User: I have a 94-residue minibinder designed against ribosome maturation factor RimM from Ralstonia nicotianae.

Target: MRPGAGANPSLPDDLVEVGYVGGAYGVRGWIKVQPHGDAEALLHASTWWLKPAAGAPAVSSDWRVLPVGTSREHSGSVVAGSPAVPDRNVAEALRGCTVWVRRAEFPAPADDEFYWVDLIGSTVVNEQQETLGTVAGLIDNGAHQILRIVDEGGTERLVPFVEVYVKSVDVAGKHIVVDWGLDY

Starting design: PSEEEYYKELFKEKKKRLLEIEKKGYSEEERQEKVLEVLEEAVKELGISYEQLHGIPGEFQTPEEFKKLSTKDLLIVLDQREEDVLEKLRKENQ

Predicted complex (target, then binder):
């Protein structure tokens, strides 16, 4: 018996989850998508990749590729039409799917801005050039975003993403410098 | 009545009239005329155009297109417009 059978081989390797389908919109098969954050990636992208909703049959793992004909903001959501969704019944069947966009299709960030997905995998060192680990994710504690940093030994460090502690960010170089000790 | 209550009653009345038109079994020509009367009042009372009634670019932009819709589809259009109006009012009152 071989673990790992059934990998999904045709998906792009840079997909980012940006929202979910709330249901059909209108009479012809538009869908209403709730963004997880702002709607910029959804509105900018020409293709959305839909992951099947939780609770789908065990044998169903097929993502649906949506070429986006038209999309627009709608009361804090995004509504979109696609030739891949020809009627309202198909649109309603997509309720609960998560919506993914290729990182390559994101609009360019402003000079002082970072997409959180771009920080994942960055090496984190302190000002003494000691390695704290690699960014594994971010945590929102209500007041600040916090870098979750994990080293090769599995040690987790939580560094607030603020100027007091985060001294430089090199997105292209995958390198972050913090004011933080190894034993903090 | 509150602004929200006003719009809820407006949409309720229009939806009721569309259901009554369906129930009466008019000829298609008469049905379309009756439907247009309801929709014309709706757009006037909402202060919008027909292009804004469905709210999807390139779809159902004119009275002639709307009058041909089934009662089921007309109720979907009005339900979506009502949701949009109420969401806008709630944001304005925050």

How does it sit on the target?

Expert: The binder's His54 and the following loop, including Gly55, Ile56, Glu59 and Phe60, lie against target residues Tyr25 to Arg28, Trp30 and Arg72. Binder helix 5, from Asp73 to Glu87, runs past the target's Val27, Arg88, Tyr25, His74 and Lys32. All structures and outcomes here are computed rather than measured.

User: Taking that as the working design, where does the Ile76Met variant land?

Expert: Far below it, in the prediction. Ile76, on helix 5, rests against the target's Gly26, Val27 and Arg88, and with methionine no reliable pose emerges. Both are hydrophobic, so isoleucine's compact, branched shape probably matters.

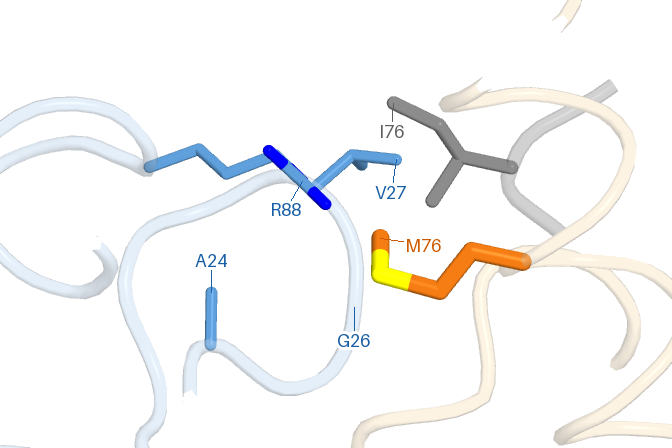
Ile76Met near target Gly26, Val27 and Arg88, with the old side chain gray, the new one orange and target residues blue. Each close-up shows one of several predicted models, with close polar atoms joined by dashes; some don't hold up in repeat predictions, and the text doesn't count them.

User: Does Gln80Tyr make a better or a worse binder?

Expert: A worse one is predicted. Gln80, a turn further along helix 5, leans on target Tyr25. The variant cannot be placed with confidence, perhaps because an aromatic ring is too bulky here.

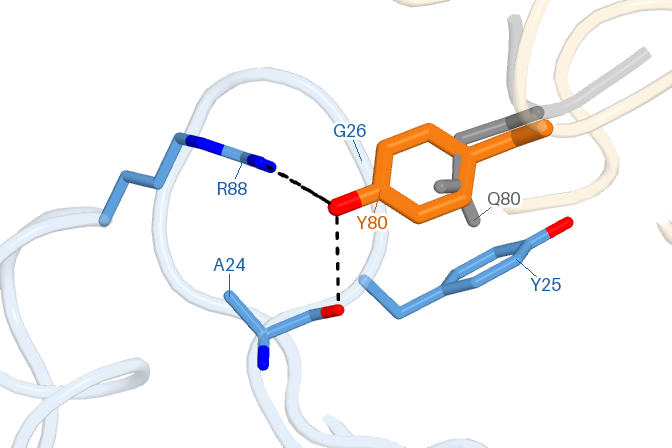
Gln80Tyr near target Tyr25, Gly26 and Arg88.

User: Would Ile56Tyr outcompete the working design?

Expert: No, it is expected to lose. Ile56 reaches from the loop to target Tyr25 and Trp30. The variant's pose is uncertain, but a long side chain with a polar tip may fit those rings less well than a short hydrophobic one.

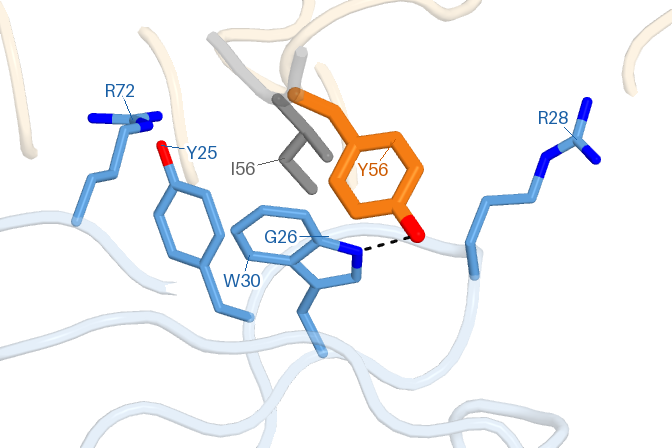
Ile56Tyr near target Tyr25, Trp30 and Arg72.

User: Where does Glu83Lys with Glu87Leu land?

Expert: Below the working design, as modelled. Both helix 5 glutamates form salt bridges with target Lys32, and the variant has no dependable pose. A lysine at 83 could repel that target lysine, though the effects of the replacements cannot be separated.

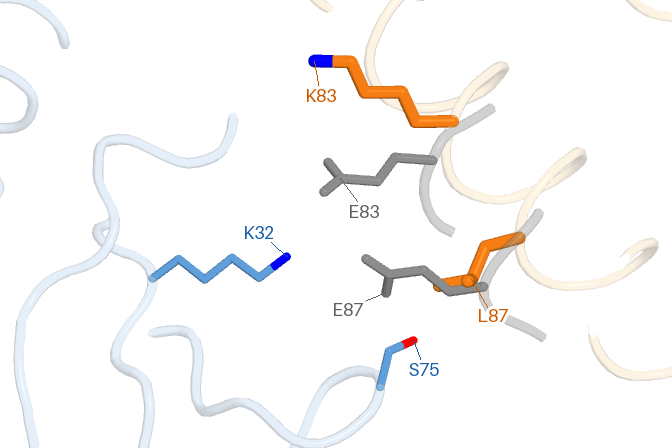
Glu83Lys and Glu87Leu near target Lys32 and Ser75.

User: Is the binder better or worse with Gln80Asp?

Expert: Neither; predicted binding stays comparable, and Gln80 remains. Aspartate keeps the contact with target Tyr25, adding a hydrogen bond to the target's Gly26 backbone and a salt bridge with its Arg88. Binder His54, however, loses its hydrogen bond to the target's Val27 backbone. That loss, or the cost of stripping water from a charge, may offset the gains.

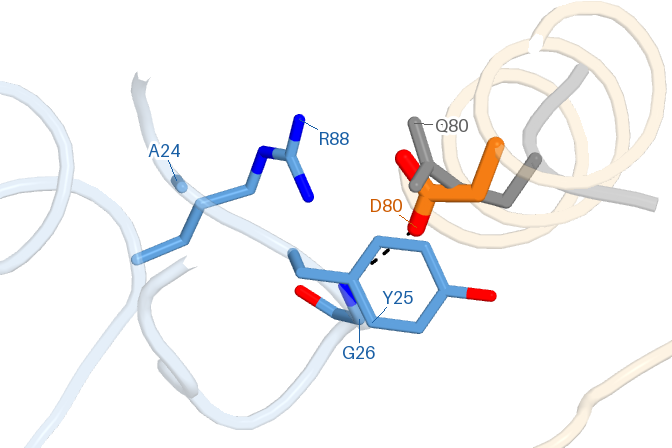
Gln80Asp near target Tyr25, Gly26 and Arg88.

User: Would Gly55Ile with Pro57Asn beat the working design?

Expert: No, it is predicted to lose heavily. In the binder loop, Gly55 hydrogen-bonds through its backbone to target Arg72, while Pro57 only grazes target Trp30 and Arg72. The variant finds no convincing pose. Glycine allows unusual backbone angles and proline restricts them, so replacing both may reshape the loop.

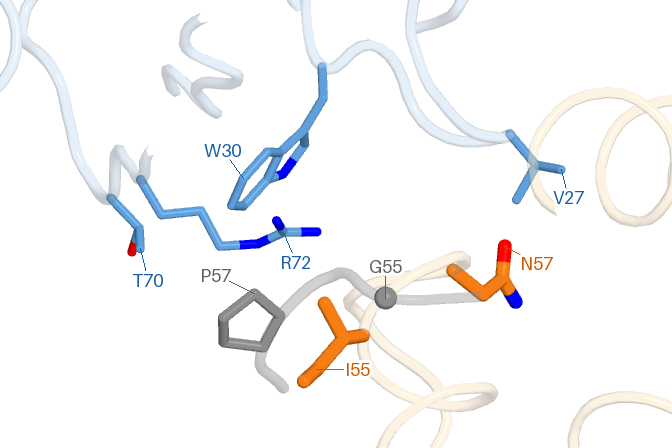
Gly55Ile and Pro57Asn, overlaid on the earlier design's pose, near target Val27, Trp30 and Arg72.

User: Where does His54Phe fall?

Expert: Below the working design, by prediction. His54, on helix 3, touches target Gly26 and hydrogen-bonds to the target's Val27 backbone. Phenylalanine cannot make that bond, but Gln80Asp loses it without falling behind, so the larger nonpolar ring may be the problem. The pose is too uncertain to tell.

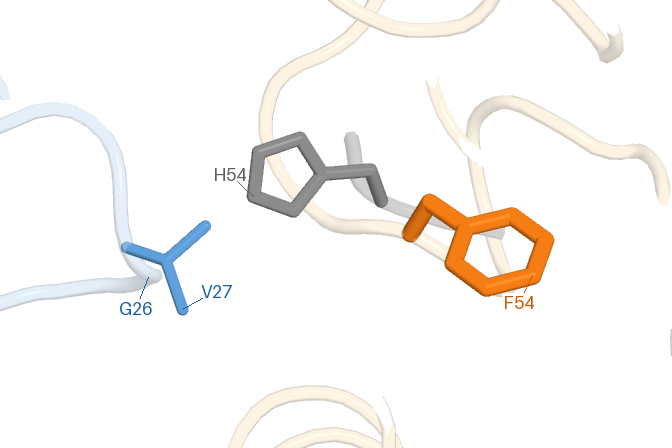
His54Phe near target Gly26 and Val27.

User: Does Gly58Glu help or hurt?

Expert: It is predicted to help, and this variant becomes the working design. Gly58 has no lasting target contact, whereas glutamate lies against target Trp30 and forms a salt bridge with target Arg72. Neighboring binder Glu59 gains hydrogen bonds with target Val27 and Arg28, although binder His54 loses its bond to Val27. Glutamate seems suited to this spot, offering methylene groups to the ring and a negative charge to the arginine.

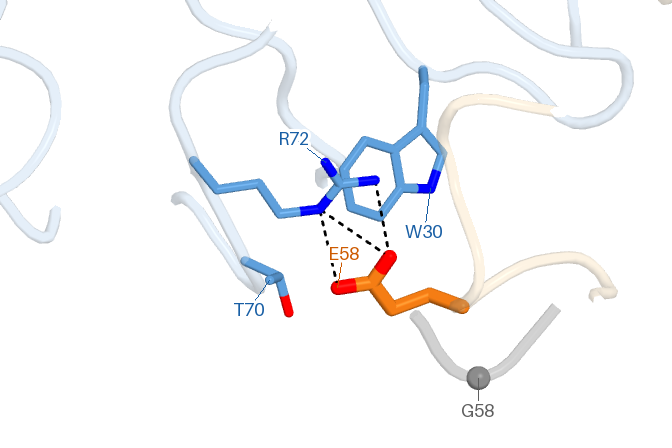
Gly58Glu near target Trp30, Thr70 and Arg72.

User: Would Asp73Glu outcompete this new working design?

Expert: Plausibly not; they are modelled as evenly matched, so Asp73 stays. Either side chain reaches from helix 5 to target Val27, and the extra length finds no new partner.

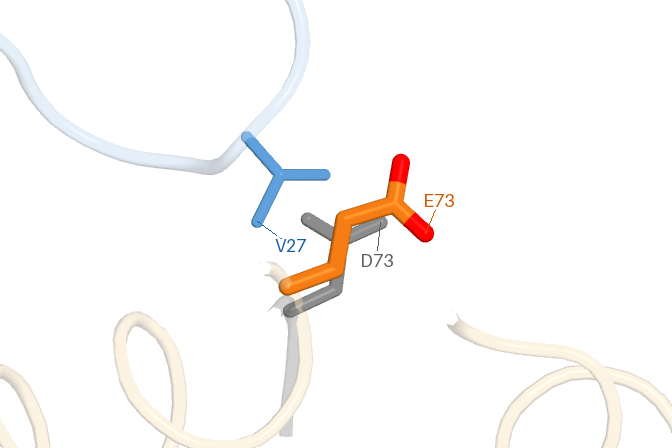
Asp73Glu near target Val27.

User: Where does Gly55Asn with Phe60Gln land?

Expert: Far below the working design, in the prediction. Gly55 supplies the backbone hydrogen bond to target Arg72, and Phe60 covers target Val27 and Arg28. No trustworthy pose results. An altered loop shape, reduced hydrophobic contact or both could be responsible.

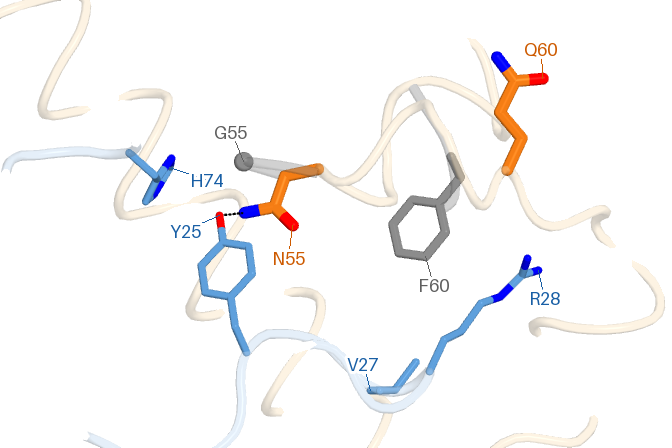
Gly55Asn and Phe60Gln near target Tyr25, Val27, Arg28 and His74.

User: Do Glu58Asn and Asp73Tyr together make a better or a worse binder?

Expert: A much worse one is expected. Asparagine cannot reproduce Glu58's salt bridge with target Arg72 and offers less surface to target Trp30, while tyrosine adds bulk where Asp73 meets target Val27. The variant's placement is unresolved, and either replacement could account for the drop.

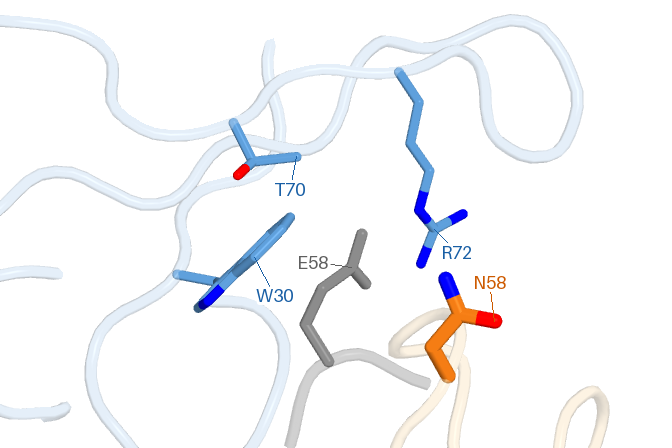
Glu58Asn, overlaid on the earlier design's pose, near target Trp30, Thr70 and Arg72.

User: Would His54Gly with Phe60Pro win against the working design?

Expert: Yes, it is predicted to, and both replacements carry forward. Position 54 gives up target Gly26 and only brushes target Tyr25, while Pro60 keeps phenylalanine's contacts with target Val27 and Arg28. Binder Ile56 now also reaches target Arg72, His74 and Val79. In exchange, binder Gly55 loses its bond to Arg72, and binder Glu59 loses its backbone bond to Arg28 and its contact with target Trp30. The pair may let the loop settle with Ile56 better seated, but neither can be credited alone.

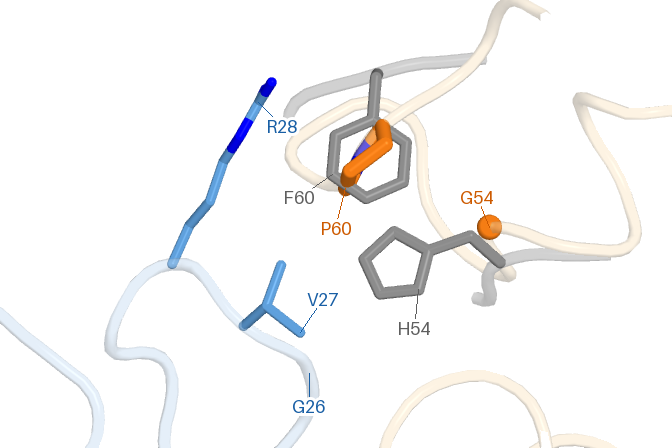
His54Gly and Phe60Pro near target Gly26, Val27 and Arg28.

User: Where does Ile56Tyr with Pro57Ser stand against that design?

Expert: Below it, as computed. Tyr56 keeps most of isoleucine's partners and hydrogen-bonds to target His74, but loses target Trp30. Ser57 hardly reaches target Arg72, on which Pro57 now rests. Binder Glu58 and Glu59 lose hydrogen bonds with target Arg28, and Glu59 stops packing against target Val27, although binder Glu87 gains a bond to target Ser75. The loop appears to fit less closely, consistent with the outcome for Ile56Tyr alone.

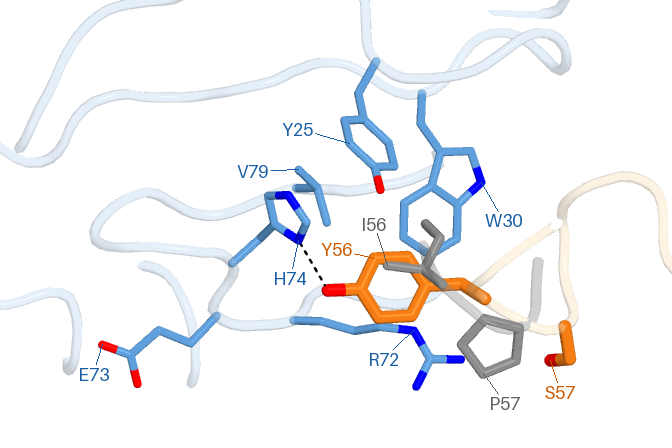
Ile56Tyr and Pro57Ser near target Tyr25, Trp30, Arg72, His74 and Val79.

User: Is Ile76Glu a change for better or worse?

Expert: For worse, in predicted binding. Ile76 touches target Val27 and Arg88; glutamate forms a salt bridge with the arginine but leaves the valine. The hydrophobic contact is apparently worth more than the charge pair.

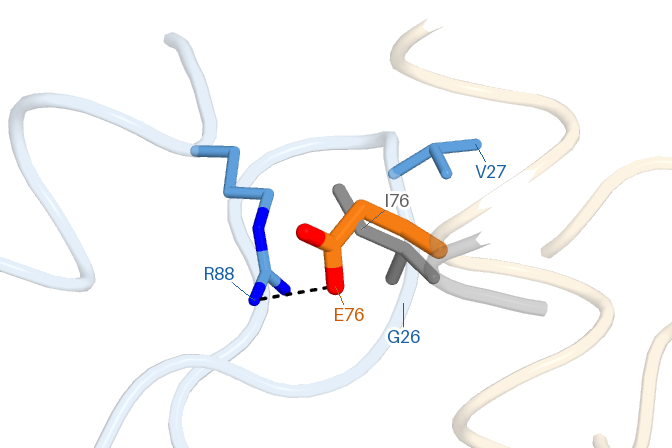
Ile76Glu near target Gly26, Val27 and Arg88.

User: Would Ile76Asp outcompete the working design?

Expert: No, it is expected to lose. Aspartate likewise trades target Val27 for a salt bridge with target Arg88, and binder Lys72 now sits near that arginine, where it may be repelled. Neither acid seems able to replace isoleucine's nonpolar surface.

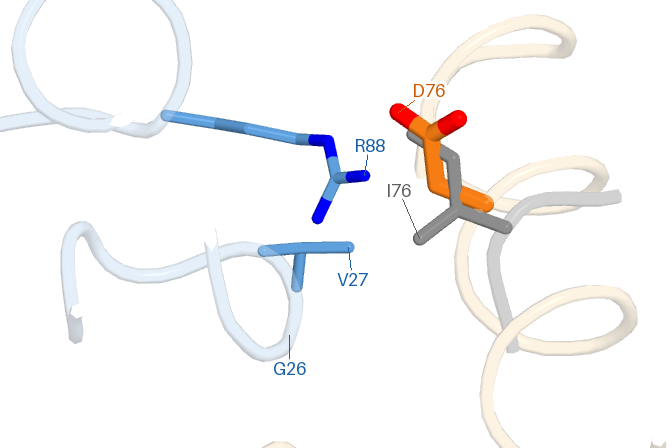
Ile76Asp near target Gly26, Val27 and Arg88.

User: Where does Glu58Tyr with Glu83Ala land?

Expert: Far below the working design, as modelled. Tyr58 retains the backbone hydrogen bond to target Arg28 and the contact with target Trp30, and adds target Thr70, but the salt bridge with target Arg72 disappears. Glu83 only skims target Lys32 in the working design, and alanine makes no stable contact. The lost salt bridge is a plausible cause, though position 83 may contribute.

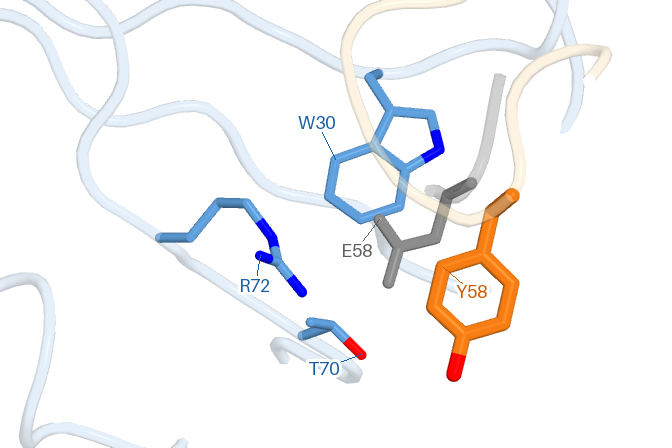
Glu58Tyr near target Trp30, Thr70 and Arg72.

User: Does Glu87Tyr make a better or a worse binder?

Expert: A better one is predicted, and the replacement is kept. In the working design, Glu87 no longer pairs with target Lys32 and makes only glancing contact with target Ser75. Tyrosine lies against the target's Ser75 and Gly76, while binder Asp84 gains packing against target His74 and a hydrogen bond to Ser75. The broad ring probably covers this loop of small residues better than glutamate can.

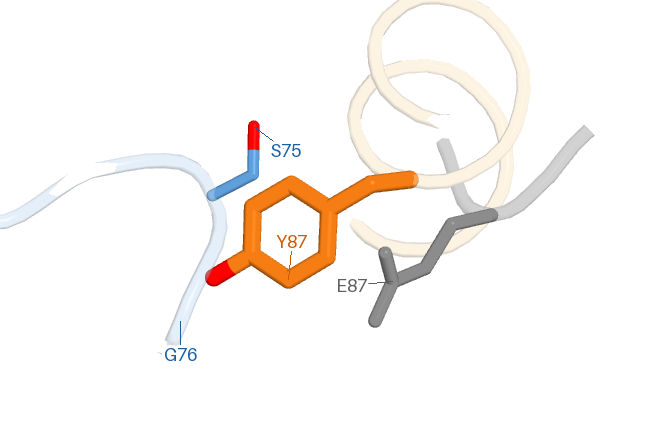
Glu87Tyr near target Ser75 and Gly76.

User: Which design comes out best overall?

Expert: The one carrying His54Gly, Gly58Glu, Phe60Pro and Glu87Tyr. It is predicted to bind far better than the starting design, with a confidently modelled interface.

Final design: PSEEEYYKELFKEKKKRLLEIEKKGYSEEERQEKVLEVLEEAVKELGISYEQLGGIPEEPQTPEEFKKLSTKDLLIVLDQREEDVLYKLRKENQ

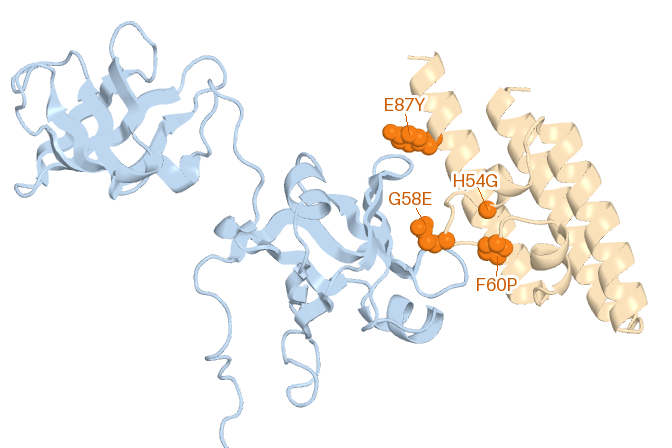
The whole final complex, with the target pale blue, the binder pale orange and side chains that differ from the start as orange spheres.

User: What does this target want from a binder?

Expert: The predictions favor a closely fitting loop at binder positions 56 to 60. Isoleucine at 56 sits among target Tyr25, Trp30, Arg72, His74 and Val79, and Pro57 rests on that arginine. Glutamate at 58 provides both packing and negative charge, while Glu59 hydrogen-bonds to the target backbone at Val27 and Arg28. Proline at 60 is favored together with glycine at 54, and binder Glu65, on helix 4, pairs with target Arg28.

Along helix 5, they favor branched, hydrophobic isoleucine at 76 and an aromatic ring at 87, with Glu83 facing target Lys32 and Asp84 bonding to target His74 and Ser75. Position 73 accepts either acid, and position 80 accepts glutamine or aspartate.

They disfavor methionine or acids at 76, tyrosine at 56 or 80, and phenylalanine at 54. Variants replacing Gly55, Pro57, Glu58 or Glu83 also fare worse, though that evidence comes only from paired replacements. A new salt bridge is not enough by itself: the favored one at 58 comes with added packing, while the disfavored ones at 76 come at its expense.